Side-chain substitutions in a minibinder against a Fido domain protein

A histidine, set among valines, an isoleucine and a methionine, sat at the centre of the site on the target, a Fido domain-containing protein from Bacillota. The binder was a 63-residue minibinder that laid its second helix across this mostly helical surface. Nothing was measured in a laboratory: every structure and outcome here was a computed prediction.

Target sequence: MIYPSLEQIISDQAMIVQYTGGSPGIKDQKLLESAYYNPLQTFEGEELYPAIEEKFAVLCYGLGQNHSFQDGNKRIAVHTLTVGLEVNGIEITYTQQELIGLGLAIAQSQCSKDCILKWIEEHKKSI

Starting binder: SREDIYNLAKEAFRLAVENKGTPEGRKYGRDAYRYLAFALFIYESDWTPEEEALMQKVREFLR

Backbone model:
């Protein structure tokens, strides 16, 4: 499994806001680290989120909900989801509008981990 | 500009192919994907046909 570095996520947030407007930077380091490490947590030696799709759904949710960055939290959440799935061999298809809609749903507390997992399954390339 | 992001993706993919079969080549291929993915958040449209064609090559490379 290829998991993004925290530095990659921070760099990607800065690039997103550079072009879309808003402030780069971390608003709350502890919340960012919580979102980043939560998908990798174990309980009694077993992963809480063993599937790749689950890990990235949890990461996406945390980035979108924790308000860890000054700006661009919705965009970095769904951007990190798409990159993470693809680099791990999980090819998905989507439009810009579908990504924006997912990001808004997460930010408005209308889409949790299970909702993101359903979104992933619906957007996987068939065959 | 959008052209600048596309050129970053093209350069990353060129380096990926040049280093095919190495960890560096795999990293460059992932970078090419990342740059193309940024375009969907920066601009008010889906990928252009040119960007889609590059994305298909990047996906084949990463498989």
């Amino acid at each position: 499994m290829i998991y993004p570095s925290l530095e990659q996520i921070i760099s990607d947030q800065a690039m997103i806001v550079q072009y879309t407007g808003g402030s780069p930077g971390i608003k709350d380091q502890k919340l960012l680290e919580s979102a980043y490490y939560n998908p990798l947590q174990t309980f009694e030696g077993e992963e809480l989120y063993p599937a790749i799709e689950e890990k990235f759904a949890v990461l996406c949710y945390g980035l979108g909900q924790n308000h860890s960055f000054q700006d661009g939290n919705k965009r970095i959440a769904v951007h990190t989801l798409t990159v993470g799935l693809e680099v791990n061999g999980i090819e998905i298809t989507y439009t810009q509008q579908e990504l924006i809609g997912l990001g808004l749903a997460i930010a408005q507390s209308q889409c949790s981990k299970d909702c993101i997992l359903k979104w992933i399954e619906e957007h996987k390339k068939s065959i | 500009s959008r052209e600048d992001i596309y050129n970053l993706a093209k350069e990353a993919f060129r380096l990926a192919v040049e280093n095919k079969g190495t960890p560096e080549g795999r990293k460059y291929g992932r970078d090419a994907y990342r740059y193309l993915a940024f375009a969907l958040f920066i601009y008010e449209s889906d990928w252009t046909p040119e960007e889609e064609a590059l994305m298909q090559k990047v996906r084949e490379f990463l498989r």

Each trial altered the best design so far, and substitutions were carried forward only where stated.

1. Arg30Leu/Tyr33Lys changed two residues on the binder's second helix. Arg30 had rested against target Ile2 and Val87, while Tyr33 had touched target Val83 and Glu86 and hydrogen-bonded to Tyr94. In this variant, the binder's predicted hold was weaker. It could not be placed reliably, so no contacts explained the loss.

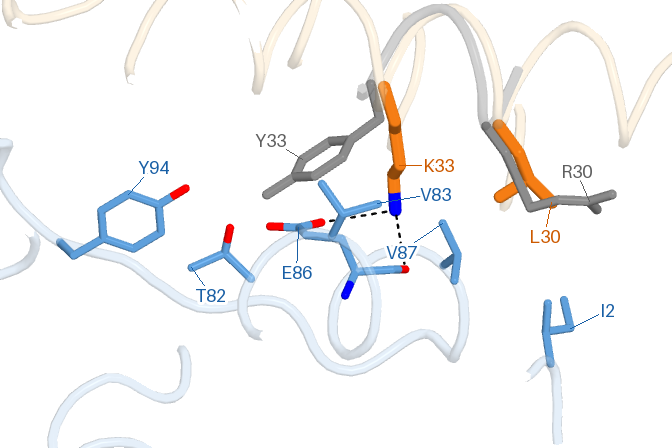
Tyr33Lys and Arg30Leu near target Ile2, Val83, Glu86 and Val87, with old side chains gray, new ones orange and target residues blue. Each close-up shows one of several predicted models, with close polar atoms joined by dashes; a bond that most other predictions lack is treated as absent in the text.

2. Tyr33Arg/Arg59Gly replaced the same tyrosine along with Arg59 on the third helix, which had formed salt bridges with target Glu86 and Glu91 and a hydrogen bond to the Ile92 backbone. The takeaway was that predicted binding deteriorated. The binder's position was uncertain, though removing those charge pairs may have contributed.

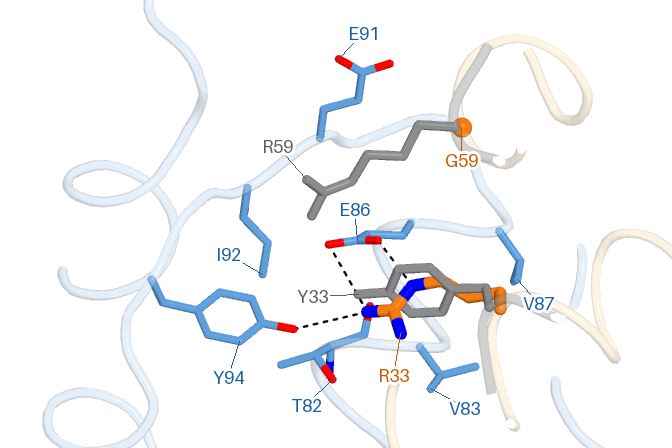
Tyr33Arg and Arg59Gly near target Val83, Glu86, Glu91 and Tyr94.

3. Arg30Tyr/Arg59Trp put aromatic rings in place of the arginines that had met target Ile2 and Val87, and Glu86 and Glu91, respectively. Checked in silico, it looked like a downgrade. No dependable arrangement emerged, and the two substitutions could not be judged separately.

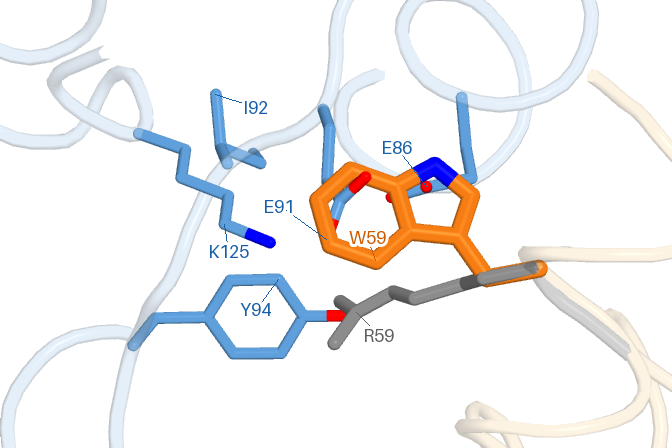
Arg59Trp, laid onto the earlier design's pose, near target Glu86, Glu91, Ile92 and Lys125.

4. Ala37Tyr enlarged a second-helix residue that had only grazed target His79, Thr82 and Val83. The modelled hold on the target was weaker. The complex was too uncertain to interpret, but the ring may have lacked room among the surrounding side chains.

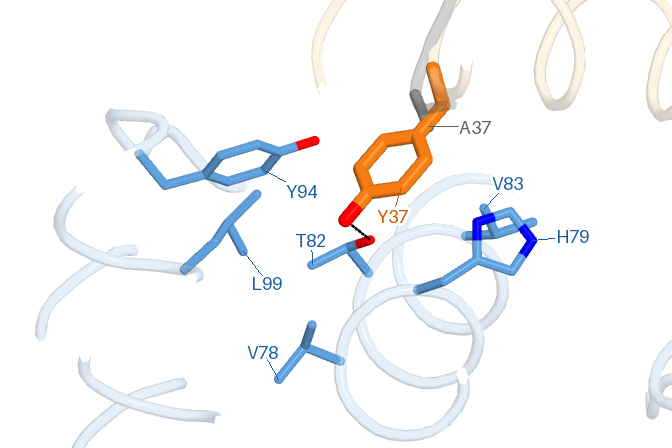
Ala37Tyr near target His79, Thr82, Val83 and Tyr94.

5. Arg59Val changed only the arginine that had paired with target Glu86 and Glu91. Computed binding deteriorated. Although the binder found no clear placement, a short, neutral valine cannot form salt bridges, which suggested that arginine's charge or reach mattered.

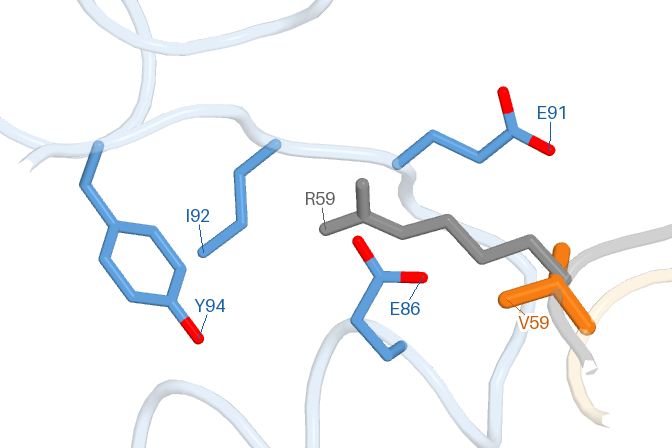
Arg59Val near target Glu86, Glu91, Ile92 and Tyr94.

6. Tyr33Val/Leu40Val shrank two second-helix residues. Tyr33 had contacted target Val83, Glu86 and Tyr94, while Leu40 had lain against Tyr94 and Leu99, with a backbone hydrogen bond to Gln96. In silico this looked like a large upgrade, and both were carried forward. Val33 gave up the Tyr94 hydrogen bond but reached target Val87, and Val40 added packing against Gln96. Binder Trp47 left target Tyr94, and Arg59 lost its Glu91 salt bridge. Smaller nonpolar side chains may have let the helix seat better, though neither substitution was tested alone.

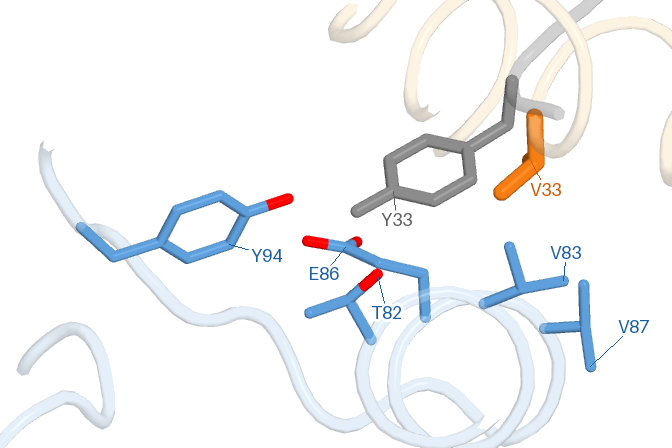
Tyr33Val near target Val83, Glu86, Val87 and Tyr94.

7. Ala37Tyr again replaced the alanine that had skimmed target His79, Thr82 and Val83, now flanked by the two new valines. The predicted hold was stronger, and the substitution was kept. Tyr37 lay against target Thr82, Val83 and Glu86 and hydrogen-bonded to Glu86. Since the same change had hurt in trial 4, trimming its neighbours, each about a helical turn away, had probably made room for the ring.

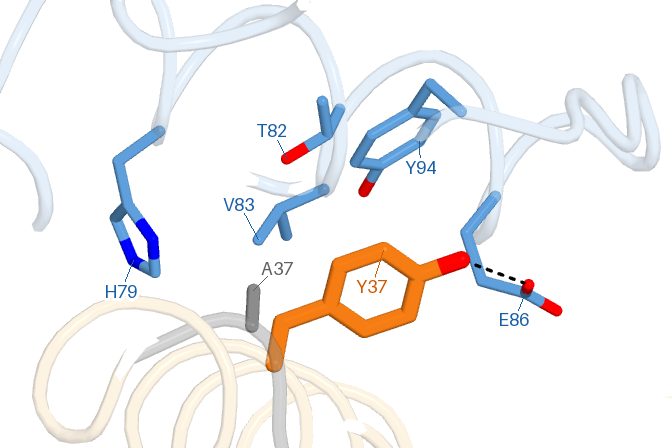
Ala37Tyr near target His79, Thr82, Val83 and Glu86.

8. Arg59Ser shortened the residue that still formed a salt bridge with target Glu86. The takeaway was a sharp deterioration in predicted binding. Ser59 scarcely reached the glutamate, so a small polar group seemed no replacement for a long, positive one.

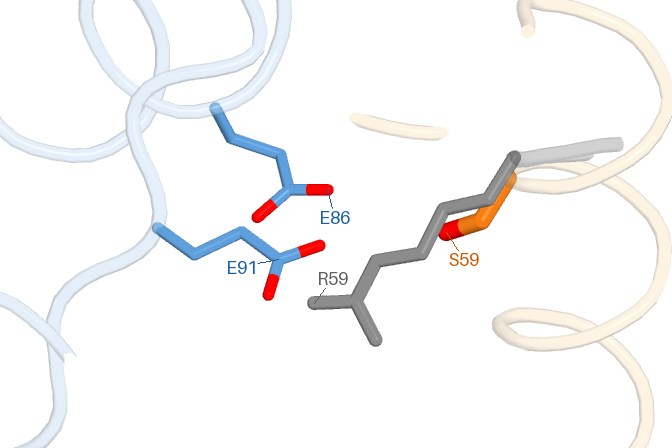
Arg59Ser near target Glu86 and Glu91.

9. Phe41Glu/Tyr43Leu altered the end of the second helix. Phe41 had nestled among target Ile16, Arg75, Val78, His79 and Leu99, whereas Tyr43 had only brushed Tyr19. The computation indicated a downgrade. Glu41 hydrogen-bonded to target His79 and Thr82 but no longer touched Ile16 or Val78, and Leu43 made no lasting contact. Putting a charge in a largely nonpolar pocket probably cost more than those bonds returned.

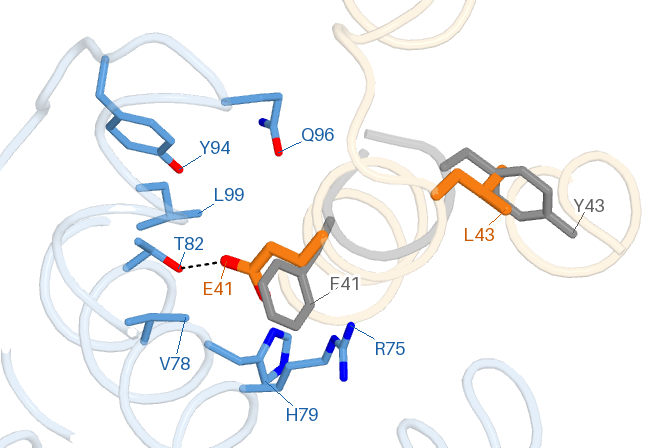
Phe41Glu and Tyr43Leu near target Val78, His79, Thr82 and Leu99.

10. Val33Tyr/Phe41Asp restored tyrosine where valine had touched target Glu86 and Val87, and replaced the phenylalanine in the pocket by His79. The binder's expected hold was weaker. Tyr33 hydrogen-bonded to target Glu86, and Asp41 to His79 and, through a backbone bond, Arg75. Asp41 packed against His79 alone, so lost nonpolar contact was a plausible cause, as was crowding from Tyr33.

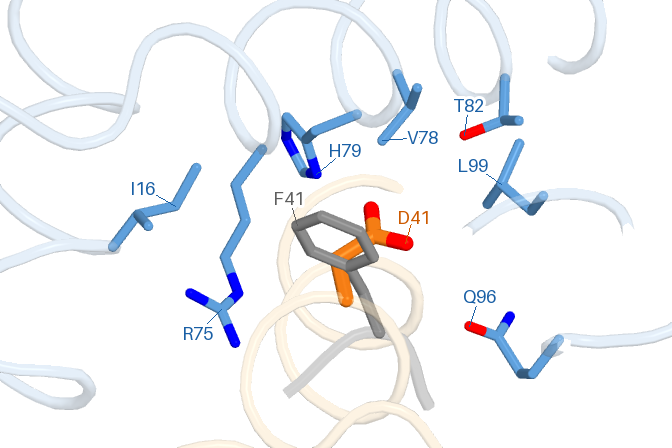
Phe41Asp near target Ile16, Arg75, Val78, His79 and Leu99.

11. Arg30Lys/Val40Leu made two conservative exchanges, where Arg30 had leaned on target Ile2 and Val87 and Val40 by now only grazed Gln96. Modelled binding deteriorated greatly. Lys30 kept both partners and Leu40 reached target Tyr94, but binder Phe41 lost Ile16 and Arg75. The larger leucine may have shifted the helix, although the lysine could not be ruled out.

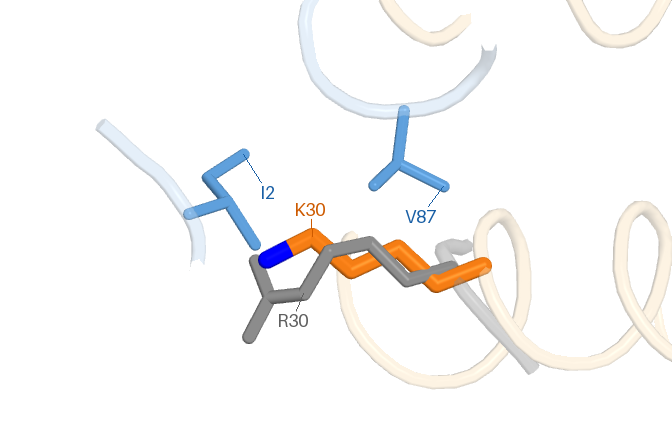
Arg30Lys near target Ile2 and Val87.

12. Leu8Val/Arg34Tyr changed a first-helix leucine in faint contact with target Met15, and a second-helix arginine that had touched Gln8 and formed a salt bridge with Asp12. Checked in silico, it looked like a major downgrade. Val8 had no stable partner, Tyr34 kept Gln8 and hydrogen-bonded to Asp12, and binder Ile5 left target Tyr19. Trading a charge pair for a neutral hydrogen bond was a likely contributor.

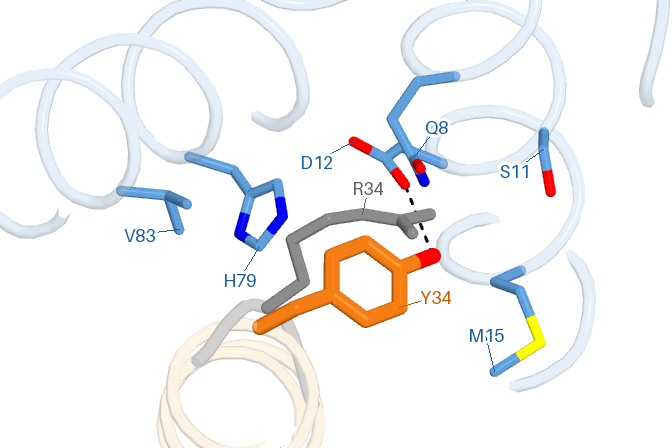
Arg34Tyr near target Gln8, Asp12, Met15 and His79.

13. Tyr37Gln/Phe41Asp removed two rings, one from target Thr82, Val83 and Glu86 and the other from the pocket by His79. The computed hold was weaker. Gln37 hydrogen-bonded to target Thr82 and Tyr94 instead of Glu86, and Asp41 contacted only His79. New polar bonds apparently failed to make up for lost packing.

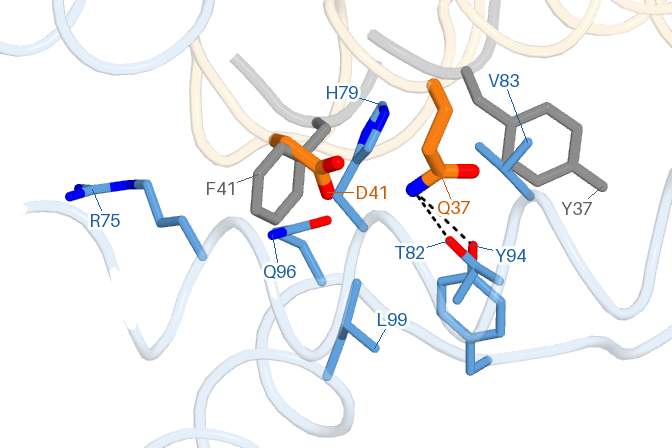
Tyr37Gln and Phe41Asp near target His79, Thr82, Val83 and Tyr94.

14. Val33Glu introduced an acid where valine had sat against target Glu86 and Val87. Predicted binding fell steeply. No trustworthy placement was obtained, but repulsion from target Glu86 and a charge beside nonpolar Val87 were reasonable suspects.

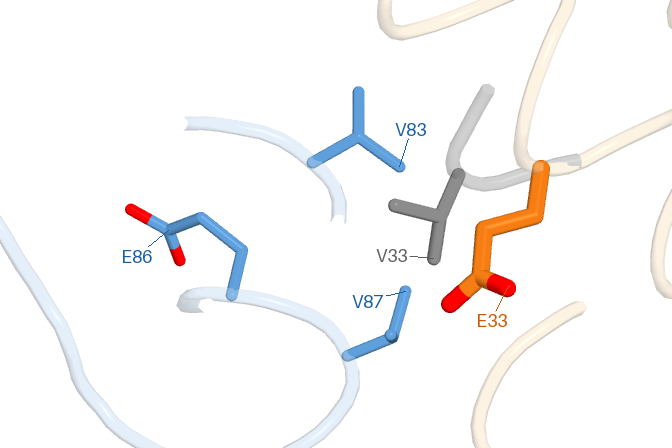
Val33Glu near target Val83, Glu86 and Val87.

15. Phe41Val put a small branched residue in place of the ring contacting target Ile16, Arg75, Val78, His79 and Leu99. In silico it looked like an upgrade, and it was carried forward. Val41 lost Leu99, retained Ile16, Val78 and His79, and made a backbone hydrogen bond to Arg75. Binder Val33 and Arg34 regained target Val83, and Arg34 added a backbone hydrogen bond to His79. A compact residue that remained nonpolar probably let the helix settle closer.

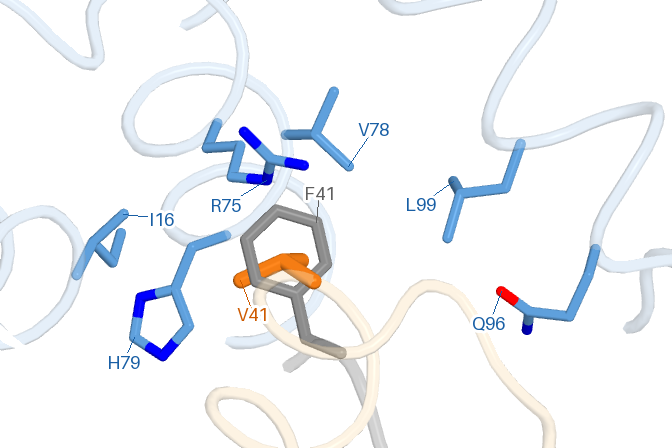
Phe41Val near target Ile16, Arg75, Val78 and His79.

16. Tyr35Phe removed the hydroxyl from a second-helix residue that had only brushed target Met15. The predicted hold was essentially unchanged, and Tyr35 stayed. Phe35 touched Met15 just as lightly, suggesting that the hydroxyl contributed little.

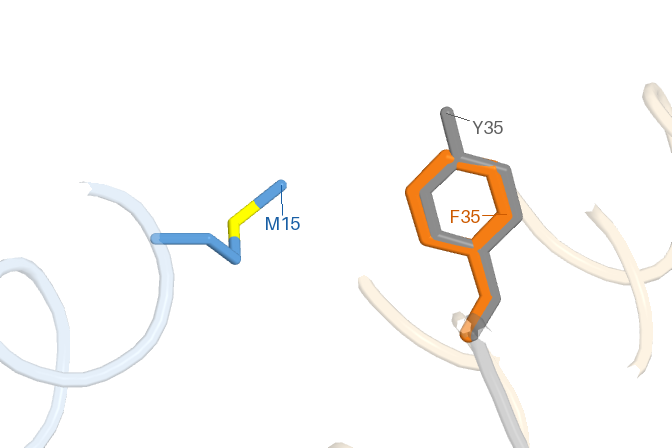
Tyr35Phe near target Met15.

17. Glu44Gln neutralised a binder loop residue that had formed a salt bridge with target Arg75 and rested on Ile100. Computed binding held about steady, so Glu44 remained. Gln44 kept the Ile100 contact without the salt bridge, which perhaps added little because water competes for charges at an interface's edge.

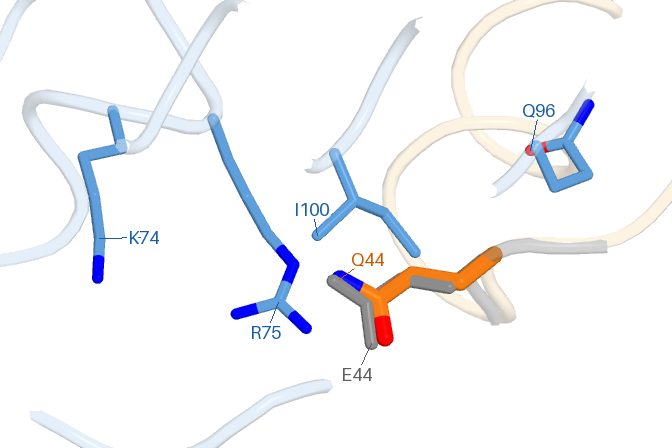
Glu44Gln near target Arg75, Gln96 and Ile100.

18. Met55Lys/Arg59Tyr moved a positive charge along the third helix, where Met55 had hardly reached target Glu86 and Arg59 had paired with it. The prediction was a large downgrade. Lys55 took over the Glu86 salt bridge and Tyr59 lay against target Glu91, while binder Arg34, Val41 and Ser45 each lost a contact. Where the charge came from seemed to matter, though the two effects were not separated.

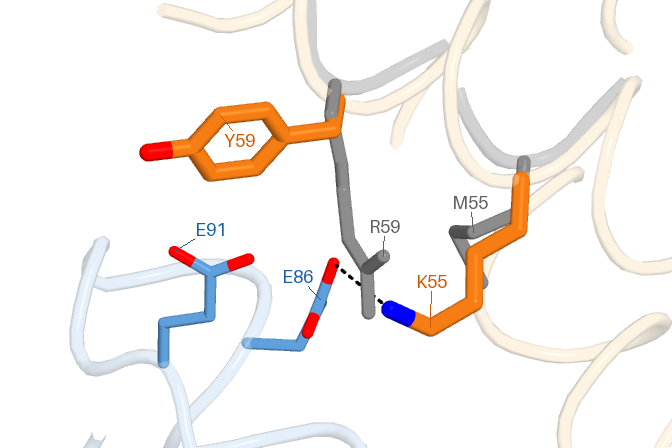
Arg59Tyr and Met55Lys near target Glu86 and Glu91.

The best design overall came from trial 15 and carried Tyr33Val/Ala37Tyr/Leu40Val/Phe41Val. Its interface was confidently modelled, and its predicted binding was far better than that of the start.

Final binder: SREDIYNLAKEAFRLAVENKGTPEGRKYGRDAVRYLYFAVVIYESDWTPEEEALMQKVREFLR

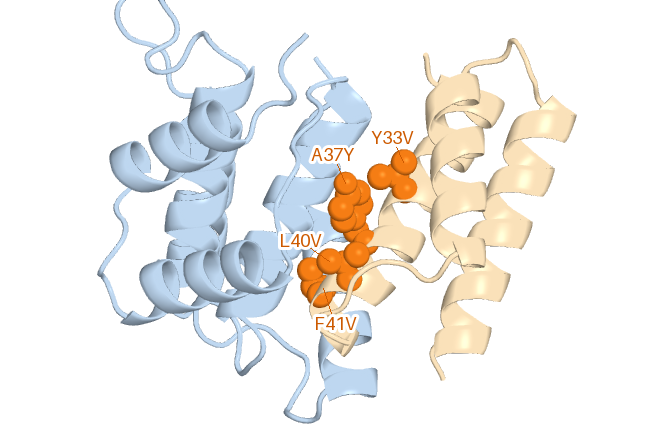
The whole final complex, with the target pale blue, the binder pale orange and side chains that differ from the start as orange spheres.

Against this target, the predictions favored a helix with compact nonpolar side chains at binder positions 33, 40 and 41. Tyrosine at 37, reaching target Glu86, helped only once positions 33 and 40 were valines. Binder Phe38 and Ile42, never varied, covered the patch around target Met15, Ile16 and Tyr19, while Arg30 lay against Ile2 and Val87.

The predictions also favored arginines facing the target's acids: Arg59 at Glu86 and, on less direct evidence, Arg34 at Asp12. The binder's Tyr35 hydroxyl and Glu44 charge appeared dispensable. The choices to avoid were a neutral residue at 59, an acid at 33 and, judging from paired substitutions, an acid at 41, even when it brought new hydrogen bonds.